# Reshaping a nanobody's interface with nuclear transport factor 2

Nuclear transport factor 2 is a small protein that carries Ran into the nucleus. The version targeted here came from the mudskipper Periophthalmus magnuspinnatus.

Target sequence: MFSQKQHQEEAQQVGSQFVRYYYNLFDTDRQQLQNLYTPESLLYWHGEVCRGSTQISSGITNLPFNKIVHVITTDDHQLTPQNYILSMVIGQLQMDSNRPVNFHETFLLKKESQSWMLINQAFRFTS

Starting nanobody: EVQLVESGGGLVQAGGSLRLSCVASGITRPSFMMAWYRQPPGNERDWVATIILDDTSYADSVKGRFTVSRDNAKNTLYLQMNSLEPEDTATYYCWDADRMIWGQGTLVTVSS

A model of the two together, with the target as the first chain:
Amino acid sequence: MFSQKQHQEEAQQVGSQFVRYYYNLFDTDRQQLQNLYTPESLLYWHGEVCRGSTQISSGITNLPFNKIVHVITTDDHQLTPQNYILSMVIGQLQMDSNRPVNFHETFLLKKESQSWMLINQAFRFTS
Amino acid sequence: EVQLVESGGGLVQAGGSLRLSCVASGITRPSFMMAWYRQPPGNERDWVATIILDDTSYADSVKGRFTVSRDNAKNTLYLQMNSLEPEDTATYYCWDADRMIWGQGTLVTVSS
């Protein structure tokens, strides 16, 4: 029981670090996000599917925002039975001069060798 | 395949009005978020207005003069532009945030 609790606490720490790293990179140099994906990764953006690191990176890079800032309101992280990290983020997105827009994003992370890779992701703006 | 087509641009005198339309084809459901952007000659594309469901927002430079709206039955996004100034001269593009697609643009020229 302590071992299981310790594994969940480690997943929370890794997930938290990953999403903060992800948003910092997104907000400062989003072309480099491609390195976090695999050829099999999926991004659902408002239900539309981007497949693989190249298509996902192209979609993100081509977003029309000159200045973008993610602010996390709440994030939750858990270790799945398959030893993936499931992360859920609720936050606000400031895009250029727009008023802040709420968003929800889900990440599924898989450890490959020595790195955590983003294999499934879903994003939506919310009201 | 989803496509966006803008129309309604043209030449107008300062102080005049234009209404731009953006018709979406090939969609099965309305987009959550759509926006208007503009690109002045030789410049970067600038944000103009956004609509999220029925909630609207505007760039400071157009607030009070421009109104974004949409008619989901016609799959059409509108931009009503009043009190036009020469600085509003640009190619205007609609953007569908849900589908990450742009229209081809419509040119607006405001003469003094």
């Amino acid at each position: 029981m302590f071992s299981q609790k310790q594994h969940q606490e480690e997943a929370q720490q890794v997930g938290s670090q990953f999403v903060r790293y992800y948003y910092n990179l997104f907000d400062t140099d989003r072309q480099q996000l491609q390195n976090l994906y695999t050829p099999e990764s999926l991004l659902y953006w408002h239900g539309e599917v981007c497949r693989g690191s190249t298509q996902i990176s192209s979609g993100i890079t081509n977003l029309p925002f000159n200045k973008i800032v993610h602010v996390i309101t709440t994030d939750d992280h858990q270790l799945t039975p398959q030893n993936y990290i499931l992360s859920m983020v609720i936050g606000q997105l400031q895009m250029d001069s727009n008023r802040p827009v709420n968003f929800h994003e889900t990440f599924l992370l898989k450890k490959e060798s020595q790195s955590w890779m983003l294999i499934n992701q879903a994003f939506r703006f919310t009201s | 395949e989803v496509q966006l087509v803008e129309s309604g641009g043209g030449l107008v005198q300062a102080g005049g009005s234009l209404r731009l339309s953006c018709v979406a084809s090939g969609i099965t459901r309305p987009s959550f978020m759509m926006a208007w952007y503009r690109q002045p000659p030789g410049n970067e594309r600038d944000w103009v207005a956004t609509i999220i469901l029925d909630d609207t927002s505007y760039a400071d430079s157009v607030k009070g003069r421009f109104t974004v709206s949409r008619d989901n039955a016609k799959n059409t996004l509108y931009l009503q532009m009043n009190s036009l100034e020469p600085e509003d001269t640009a190619t205007y593009y609609c953007w569908d945030a849900d589908r990450m697609i742009w229209g081809q643009g419509t040119l607006v020229t405001v003469s003094s």

The site on the target included the strand residues Trp45, Glu48, Met95, Val101, Phe123 and Phe125, a helix bearing Gly59, and loops containing His46, Leu63 to Phe65 and Asp96 to Arg99. Numbering runs sequentially along each chain and follows no antibody scheme.

Every structure and outcome below came from computation, and none from an assay. Each design was built from, and compared with, the best one so far, called the parent. Replacements always refer to the nanobody.

## CDR1 and CDR3 against the target's strands

Within the binder, the M33Y and D98S replacements sharply decreased predicted affinity. In the parent, Met33 of CDR1 rested on the target's Met95 and Phe125, while Asp98 of CDR3 lay against the target's His46. The new design could not be placed reliably on the target. A rigid tyrosine may have fitted poorly where methionine could flex, but the two replacements could not be judged separately.

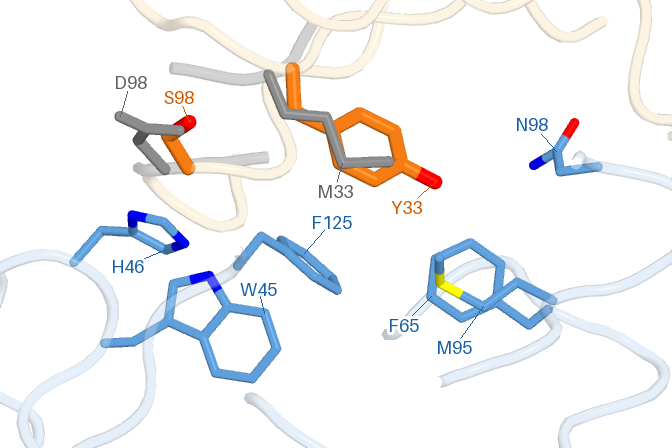
M33Y and D98S near the target's His46, Met95 and Phe125, with old side chains gray, new ones orange and target residues blue. In every panel, a dashed line is a polar contact in that particular model; the discussion ignores those that don't recur across predictions.

R29Q and F32T, both in CDR1, left predicted binding level with the parent, which was retained. Gln29 gave up the arginine's salt bridge to the target's Glu48 and its hydrogen bond to the His46 backbone. Thr32 still touched the target's Phe125, but no longer His46 or Thr126. New contacts elsewhere, including a hydrogen bond from the binder's Tyr37 to the target's Pro64 backbone, may have offset these losses.

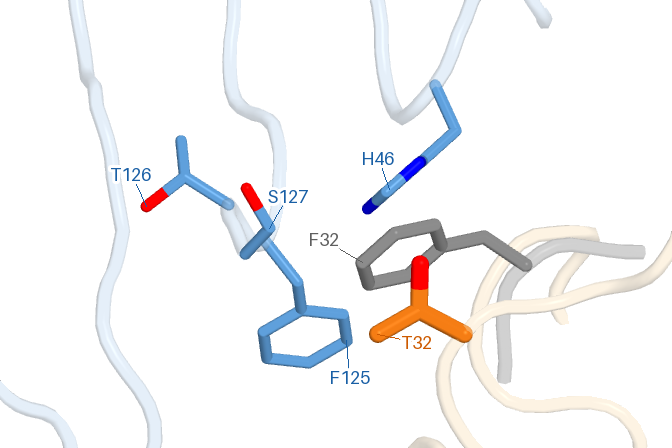
F32T beside the target's His46, Phe125 and Thr126.

Placed in the parent's CDR3, A97F and M100R seemed favorable to modelled binding, and this design became the parent. Ala97 had offered only a backbone hydrogen bond to the target's Trp45. Phe97 kept it and also nestled among the target's Trp45, Phe65, Met95, Phe123 and Phe125. Arg100 lay along the target's Trp45, Gly59 and Leu63 as methionine had, something arginine's long aliphatic stem allows. Filling a hydrophobic hollow with an aromatic ring was a plausible source of the gain, although neither replacement was tested alone.

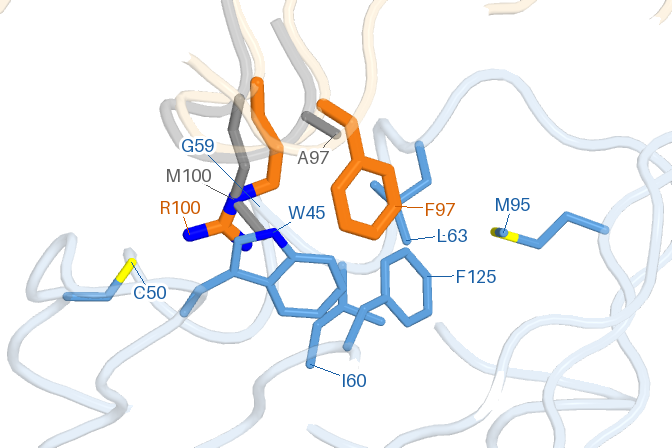
A97F and M100R among the target's Trp45, Gly59, Leu63, Met95 and Phe125.

With F32Y, S57T and R99Y made, binding was expected to be comparable, so the parent stayed. Tyr32 preserved the ring's packing and added a hydrogen bond to the target's Thr126 backbone. Thr57, in CDR2, hydrogen bonded to the target's Asn98 as serine had. Tyr99 still leaned on the target's Glu48, but the salt bridges to that glutamate from the binder's positions 99 and 29 both disappeared.

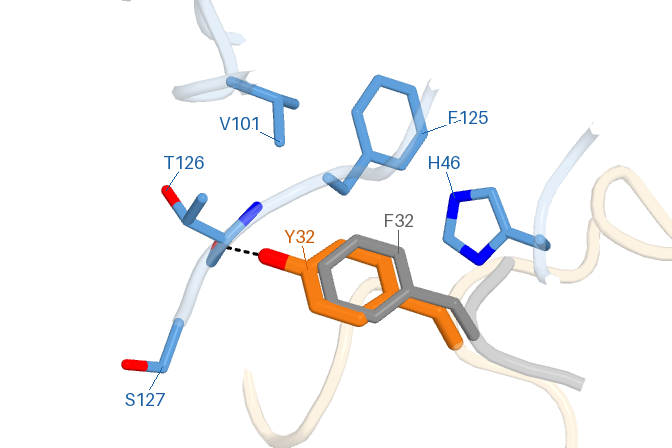
F32Y beside the target's His46, Val101, Phe125 and Thr126.

## The flanks of the site near His46 and Asn98

With P30E and S57N installed, the nanobody was predicted to be an equivalent binder, and the pair was not adopted. Neither proline nor glutamate at CDR1 position 30 engaged the target consistently. Asn57 exchanged the serine's hydrogen bond to the target's Asn98 for one to the target's Arg99, apparently an even trade.

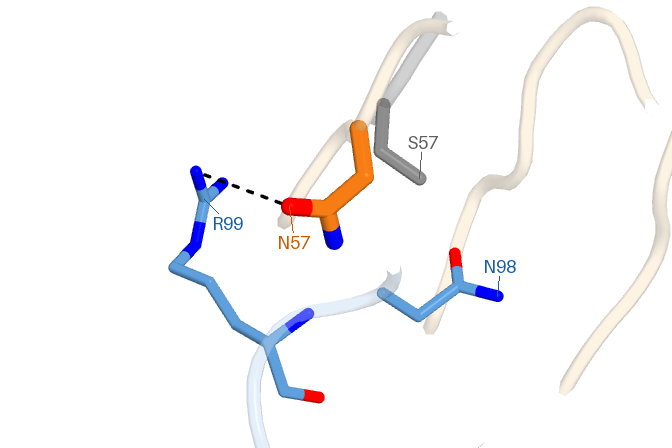
S57N beside the target's Asn98 and Arg99.

Swapping in P30E, F32V and S57N gave a stronger predicted binder, and all three were carried forward. Only F32V distinguished this design from the preceding one, so valine earned the credit in this background. Val32 kept the phenylalanine's contacts with the target's His46 and Phe125 but let go of Val101. Glu30 remained unengaged, and Asn57 now rested on the target's Asn98. The binder's Met33 regained the target's Phe125 and its Tyr37 hydrogen bonded to the Pro64 backbone, suggesting that the compact valine let other residues settle.

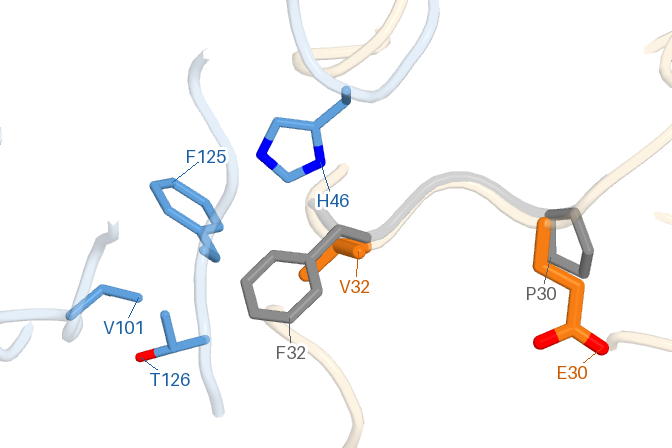
F32V and P30E, with the target's His46, Val101, Phe125 and Thr126.

The V32I, D55T and R100K replacements greatly lowered the binder's computed affinity. No dependable binding arrangement emerged, so only the parent's contacts offered clues. Threonine could not reproduce the salt bridge from Asp55 in CDR2 to the target's Arg99. Lysine kept the charge of Arg100 but lacked its flat guanidinium group, and isoleucine added bulk where valine had met the target's His46 and Phe125.

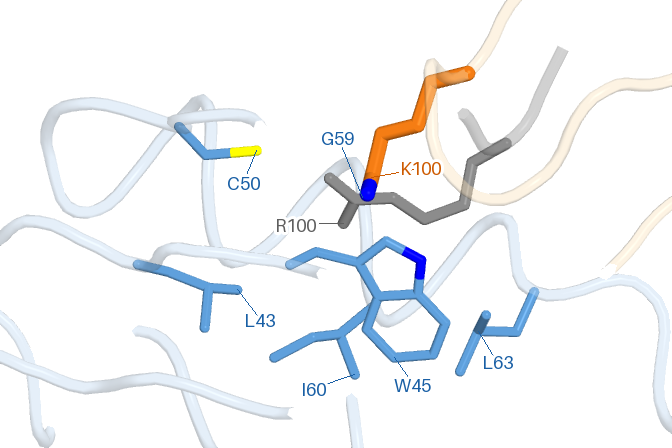
R100K near the target's Trp45, Gly59 and Leu63.

M33I, T50S and L53F brought predicted binding down relative to the parent. Ile33 touched the target's Val101 and Phe125 but lost the methionine's reach to Phe65 and Met95. In CDR2, Ser50 kept a hydrogen bond to the target's Asn98 without the threonine's packing, and Phe53 extended the leucine's contact with the target's Ser127 to Thr126. The binder's Trp95 and Phe97 also lost contacts, so looser central packing may have outweighed the addition at the edge.

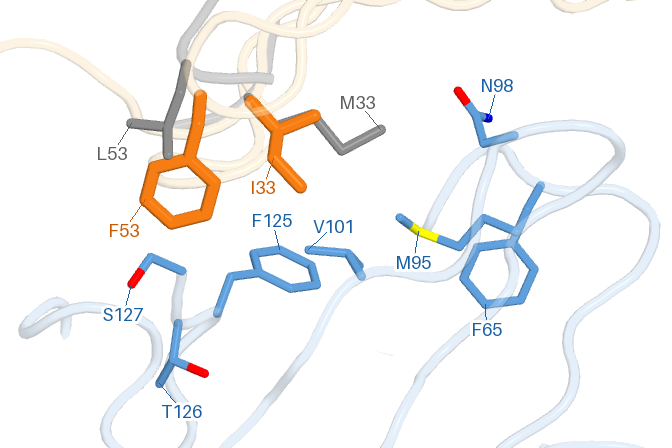
M33I and L53F near the target's Phe65, Met95, Val101, Phe125 and Ser127.

N57S and R100M, placed in the parent, appeared highly unfavorable to modelled binding. Asn57 had rested on the target's Asn98 and Arg100 on its Trp45, Gly59 and Leu63, but the new design had no reliable pose to compare. Both replacements restored starting residues, which suggested that a side chain tolerated in one background need not suit another.

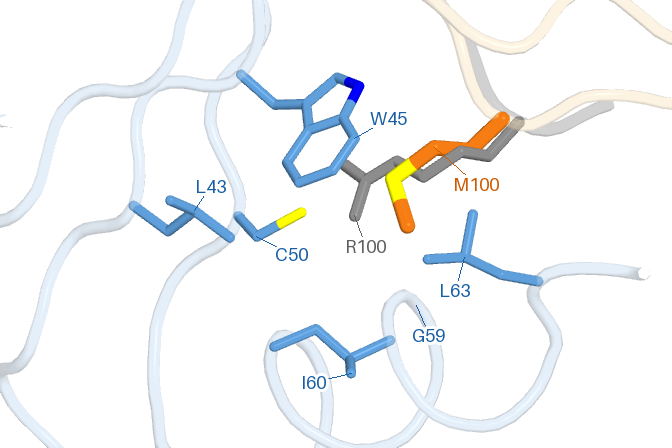
R100M near the target's Trp45, Gly59 and Leu63.

Once V32I and D98Y were made, binding was likely to be much poorer, according to the prediction. Ile32 lost the valine's hold on the target's His46 and Phe125. Tyr98 stayed against the target's His46 and made a backbone hydrogen bond to Trp45, but the binder's Arg29 lost its salt bridge to the target's Glu48. Two enlarged side chains may have crowded the loop they both faced.

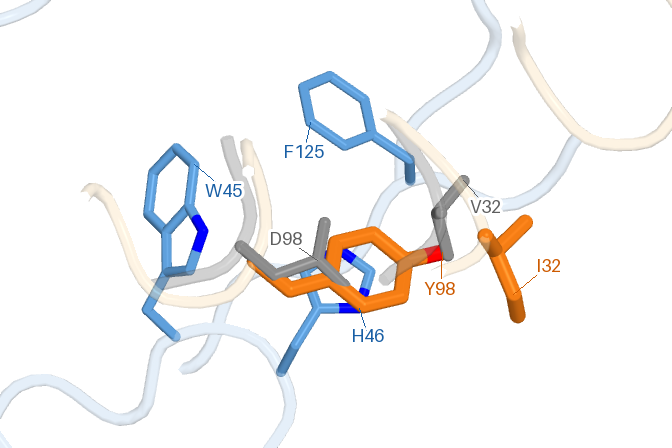
D98Y and V32I around the target's Trp45, His46 and Phe125.

With L53M and D98E installed, the nanobody proved a superior binder in the computation and became the parent. Glu98, a methylene longer than aspartate, kept its packing on the target's His46 and added a hydrogen bond to it. Met53 only grazed the target's Val101, Thr126 and Ser127, whereas leucine had rested on Ser127. The hydrogen bond was the more visible change, but its share of the gain was not isolated.

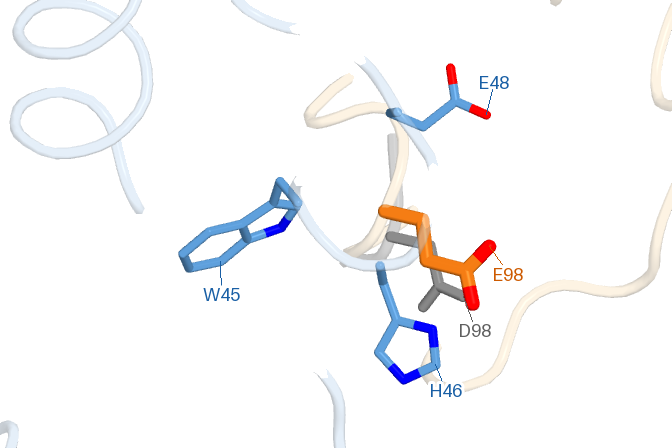
D98E beside the target's Trp45, His46 and Glu48.

## CDR2 and the target's Asp96 to Arg99 loop

Swapping in T50A, T56K and E98D yielded a stronger predicted binder, which replaced the parent. Ala50 surrendered the threonine's hydrogen bond and packing with the target's Asn98, while the binder's Ile52 moved against that residue. Lys56 kept a backbone hydrogen bond to the target's Arg99. Asp98 still touched the target's His46 without hydrogen bonding to it, so that bond was evidently dispensable here. The contacts did not clearly explain the improvement.

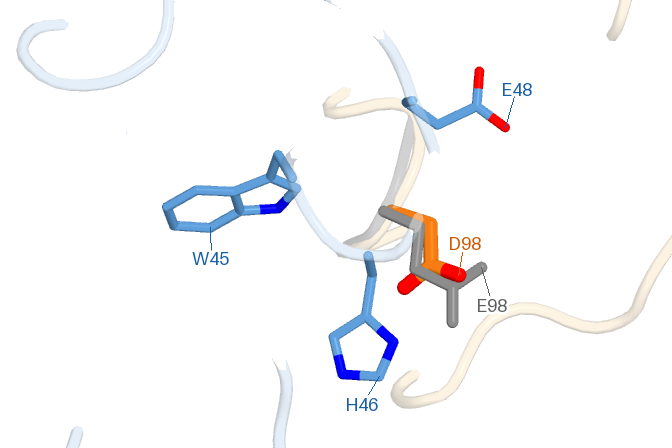
E98D beside the target's Trp45, His46 and Glu48.

Within this binder, A50M, I52Q and D98P decreased predicted affinity steeply. Ile52 had packed against the target's Asn98, Val101 and Phe125, whereas the polar Gln52 merely brushed the last two, probably a poor match for their nonpolar surface. Met50 came no closer to engaging the target's Asn98 than alanine had. Pro98 touched the target's Trp45 and Glu48 as well as His46, but hydrogen bonds from the binder's Arg29 and Lys56 were lost.

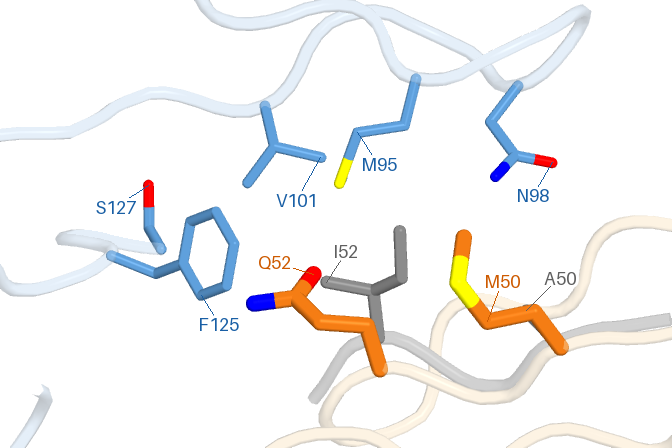
I52Q and A50M near the target's Asn98, Val101 and Phe125.

K56T, N57S and R99Y sent computed binding far below the parent's. Thr56 and Ser57 both lost their predecessors' hydrogen bonds to the target's Arg99, although serine found one to the target's Asn98. Tyr99 touched the target's Glu48 but could form no salt bridge. All three residues had appeared together with little harm only in other combinations, so the weakening of both flanks in this background may have been the problem.

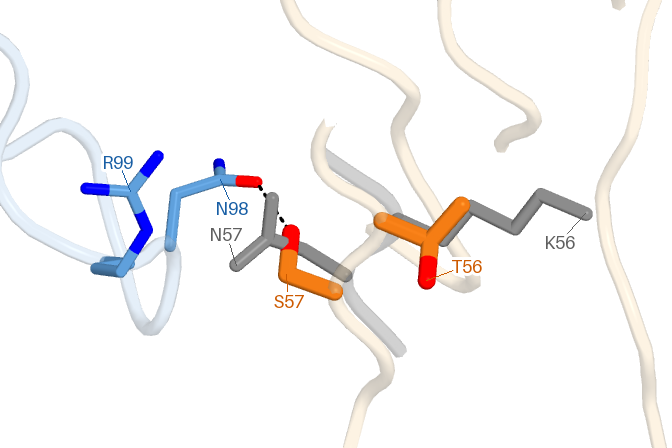
N57S and K56T beside the target's Asn98 and Arg99.

## Around Trp45, Phe65 and the target's helix

V32M, M33G and R100G seemed very unfavorable to modelled binding when placed in the parent. Met32 matched the valine's contacts with the target's His46 and Phe125. Gly33, however, left the target's Met95 untouched, and Gly100 abandoned its Trp45, Gly59 and Leu63. The binder's Trp95 and Phe97 also parted from the target's Phe65. Removing two long side chains probably deprived the aromatic core of support.

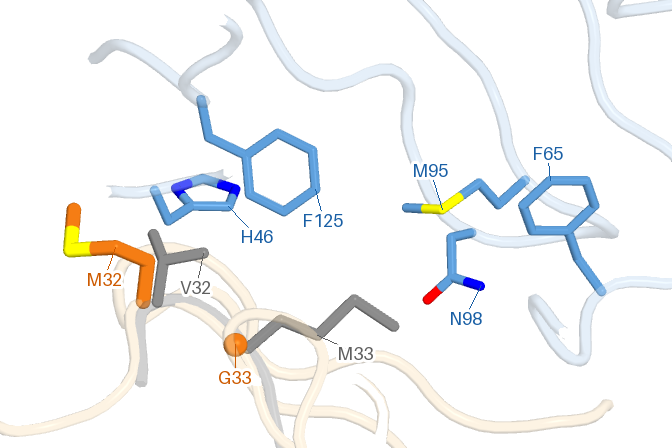
V32M and M33G near the target's His46, Phe65, Met95 and Phe125.

With D55G and R99K made, binding was expected to be far poorer. Gly55 lost the salt bridge to the target's Arg99, and Lys99, despite its positive charge, only skimmed the target's Glu48. The nanobody shifted, with its Met33 moving from the target's Met95 to Trp45 and Leu63. The two ion pairs may have helped fix its orientation.

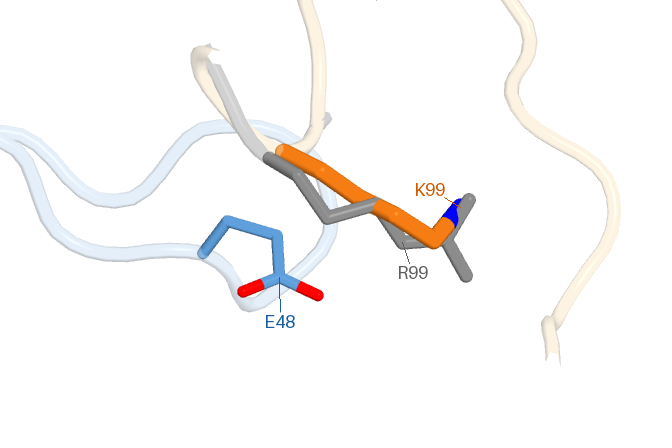
R99K beside the target's Glu48, with the old binder laid onto the new pose.

With V32R and R100L installed, the nanobody was predicted to be a markedly inferior binder, and no trustworthy complex could be modelled. Arg32 put a long, charged side chain where valine had met the target's His46 and Phe125. Leu100 offered a shorter, branched one where arginine had stretched along the target's Trp45, Gly59 and Leu63. Either could have been responsible.

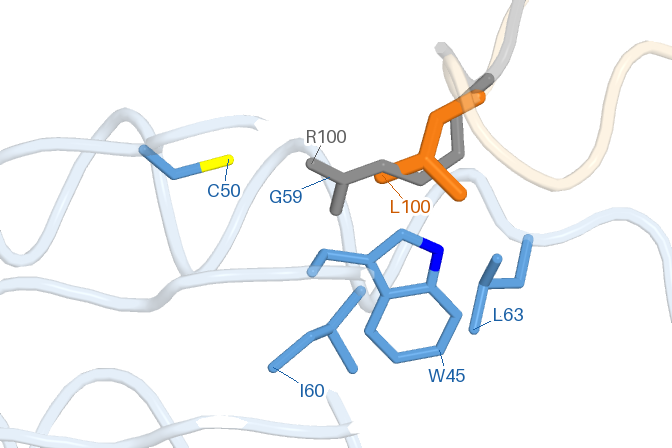
R100L near the target's Trp45, Gly59 and Leu63.

Swapping in V32I, K56L and W95G left a much weaker predicted binder. Trp95 of CDR3 had covered the target's Leu63, Pro64 and Phe65, while glycine scarcely reached Pro64. Leu56 lost the backbone hydrogen bond to the target's Arg99, and Ile32 retained the valine's contacts. The framework's Tyr37 gained contacts with the target's Pro64, Phe65 and Asp96, but these apparently could not make up for the losses, which included a whole indole ring.

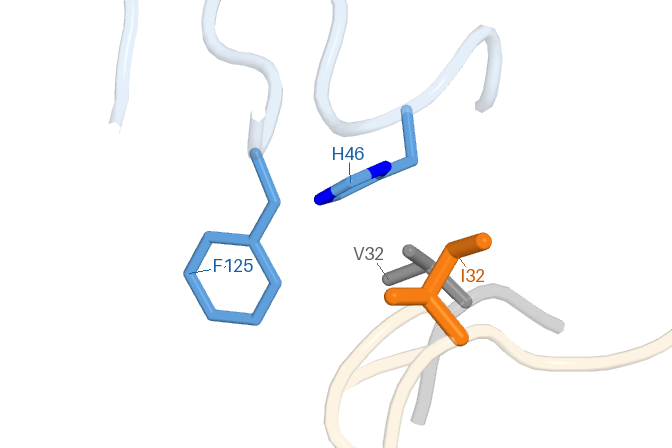
V32I beside the target's His46 and Phe125.

The K56H, Y58F and R100K replacements cut the binder's computed affinity severely. His56 lost the backbone hydrogen bond to the target's Arg99, and Phe58 in CDR2 lost the tyrosine's faint touch on the target's Ser97. Lys100 kept contact with the target's Gly59 but exchanged Trp45 and Leu63 for Cys50. The pose moved, drawing the framework's Tyr37 and Trp47 away from the target's Pro64 and Ser97. Keeping a positive charge at position 100 had not been enough to hold the arrangement in this design.

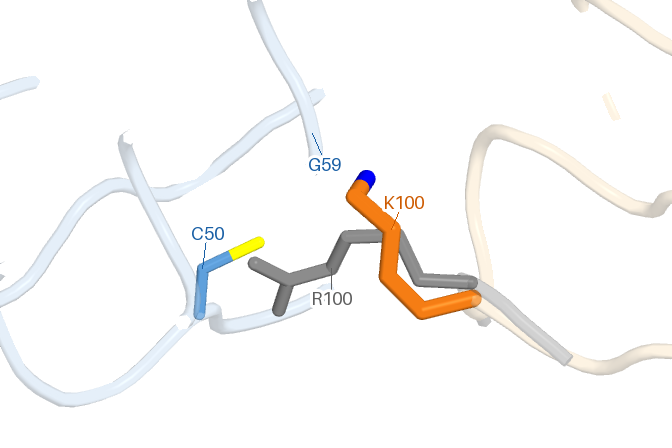
R100K beside the target's Cys50 and Gly59, with the old binder laid onto the new pose.

## What the target wants from a binder

The best design was the one that introduced T50A, T56K and E98D. It differed from the start by P30E, F32V, T50A, L53M, T56K, S57N, A97F and M100R. Its predicted binding was far better than the starting nanobody's, and its interface was modelled with confidence.

Final nanobody: EVQLVESGGGLVQAGGSLRLSCVASGITRESVMMAWYRQPPGNERDWVAAIIMDDKNYADSVKGRFTVSRDNAKNTLYLQMNSLEPEDTATYYCWDFDRRIWGQGTLVTVSS

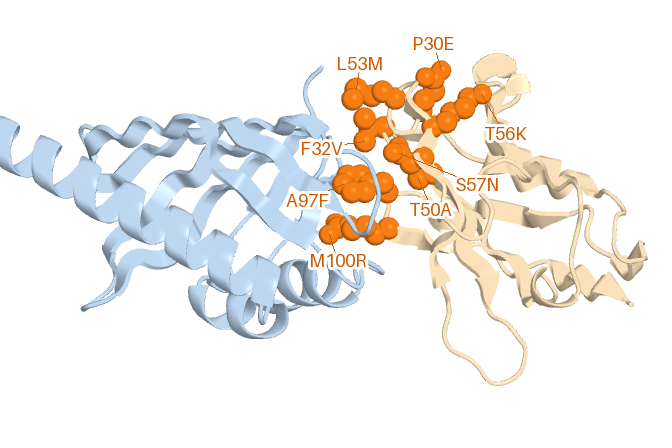
The whole final complex, with the target pale blue, the binder pale orange and the side chains that differ from the start as orange spheres.

The predictions favored an aromatic center in CDR3, with the binder's Phe97 among the target's Trp45, Phe65, Phe123 and Phe125, and its Trp95 over Leu63 to Phe65. Around these, they favored a long arginine at binder position 100 beside the target's helix, a flexible methionine at 33, a nonpolar isoleucine at 52 and a compact valine at 32, the only replacement whose benefit was isolated.

At the rim, the favored arrangement paired the binder's Arg29 and Arg99 with the target's Glu48, and its Asp55 with the target's Arg99. The binder's Lys56 and Asn57 hydrogen bonded to that same target arginine, and either aspartate or glutamate at binder position 98 suited the target's His46.

The predictions argued against glycine at the binder's packing positions, enlarging Val32, making position 52 polar, replacing Arg100 even with lysine, and weakening both polar flanks at once. These warnings came from designs with several replacements, so they apply most securely to the combinations tried.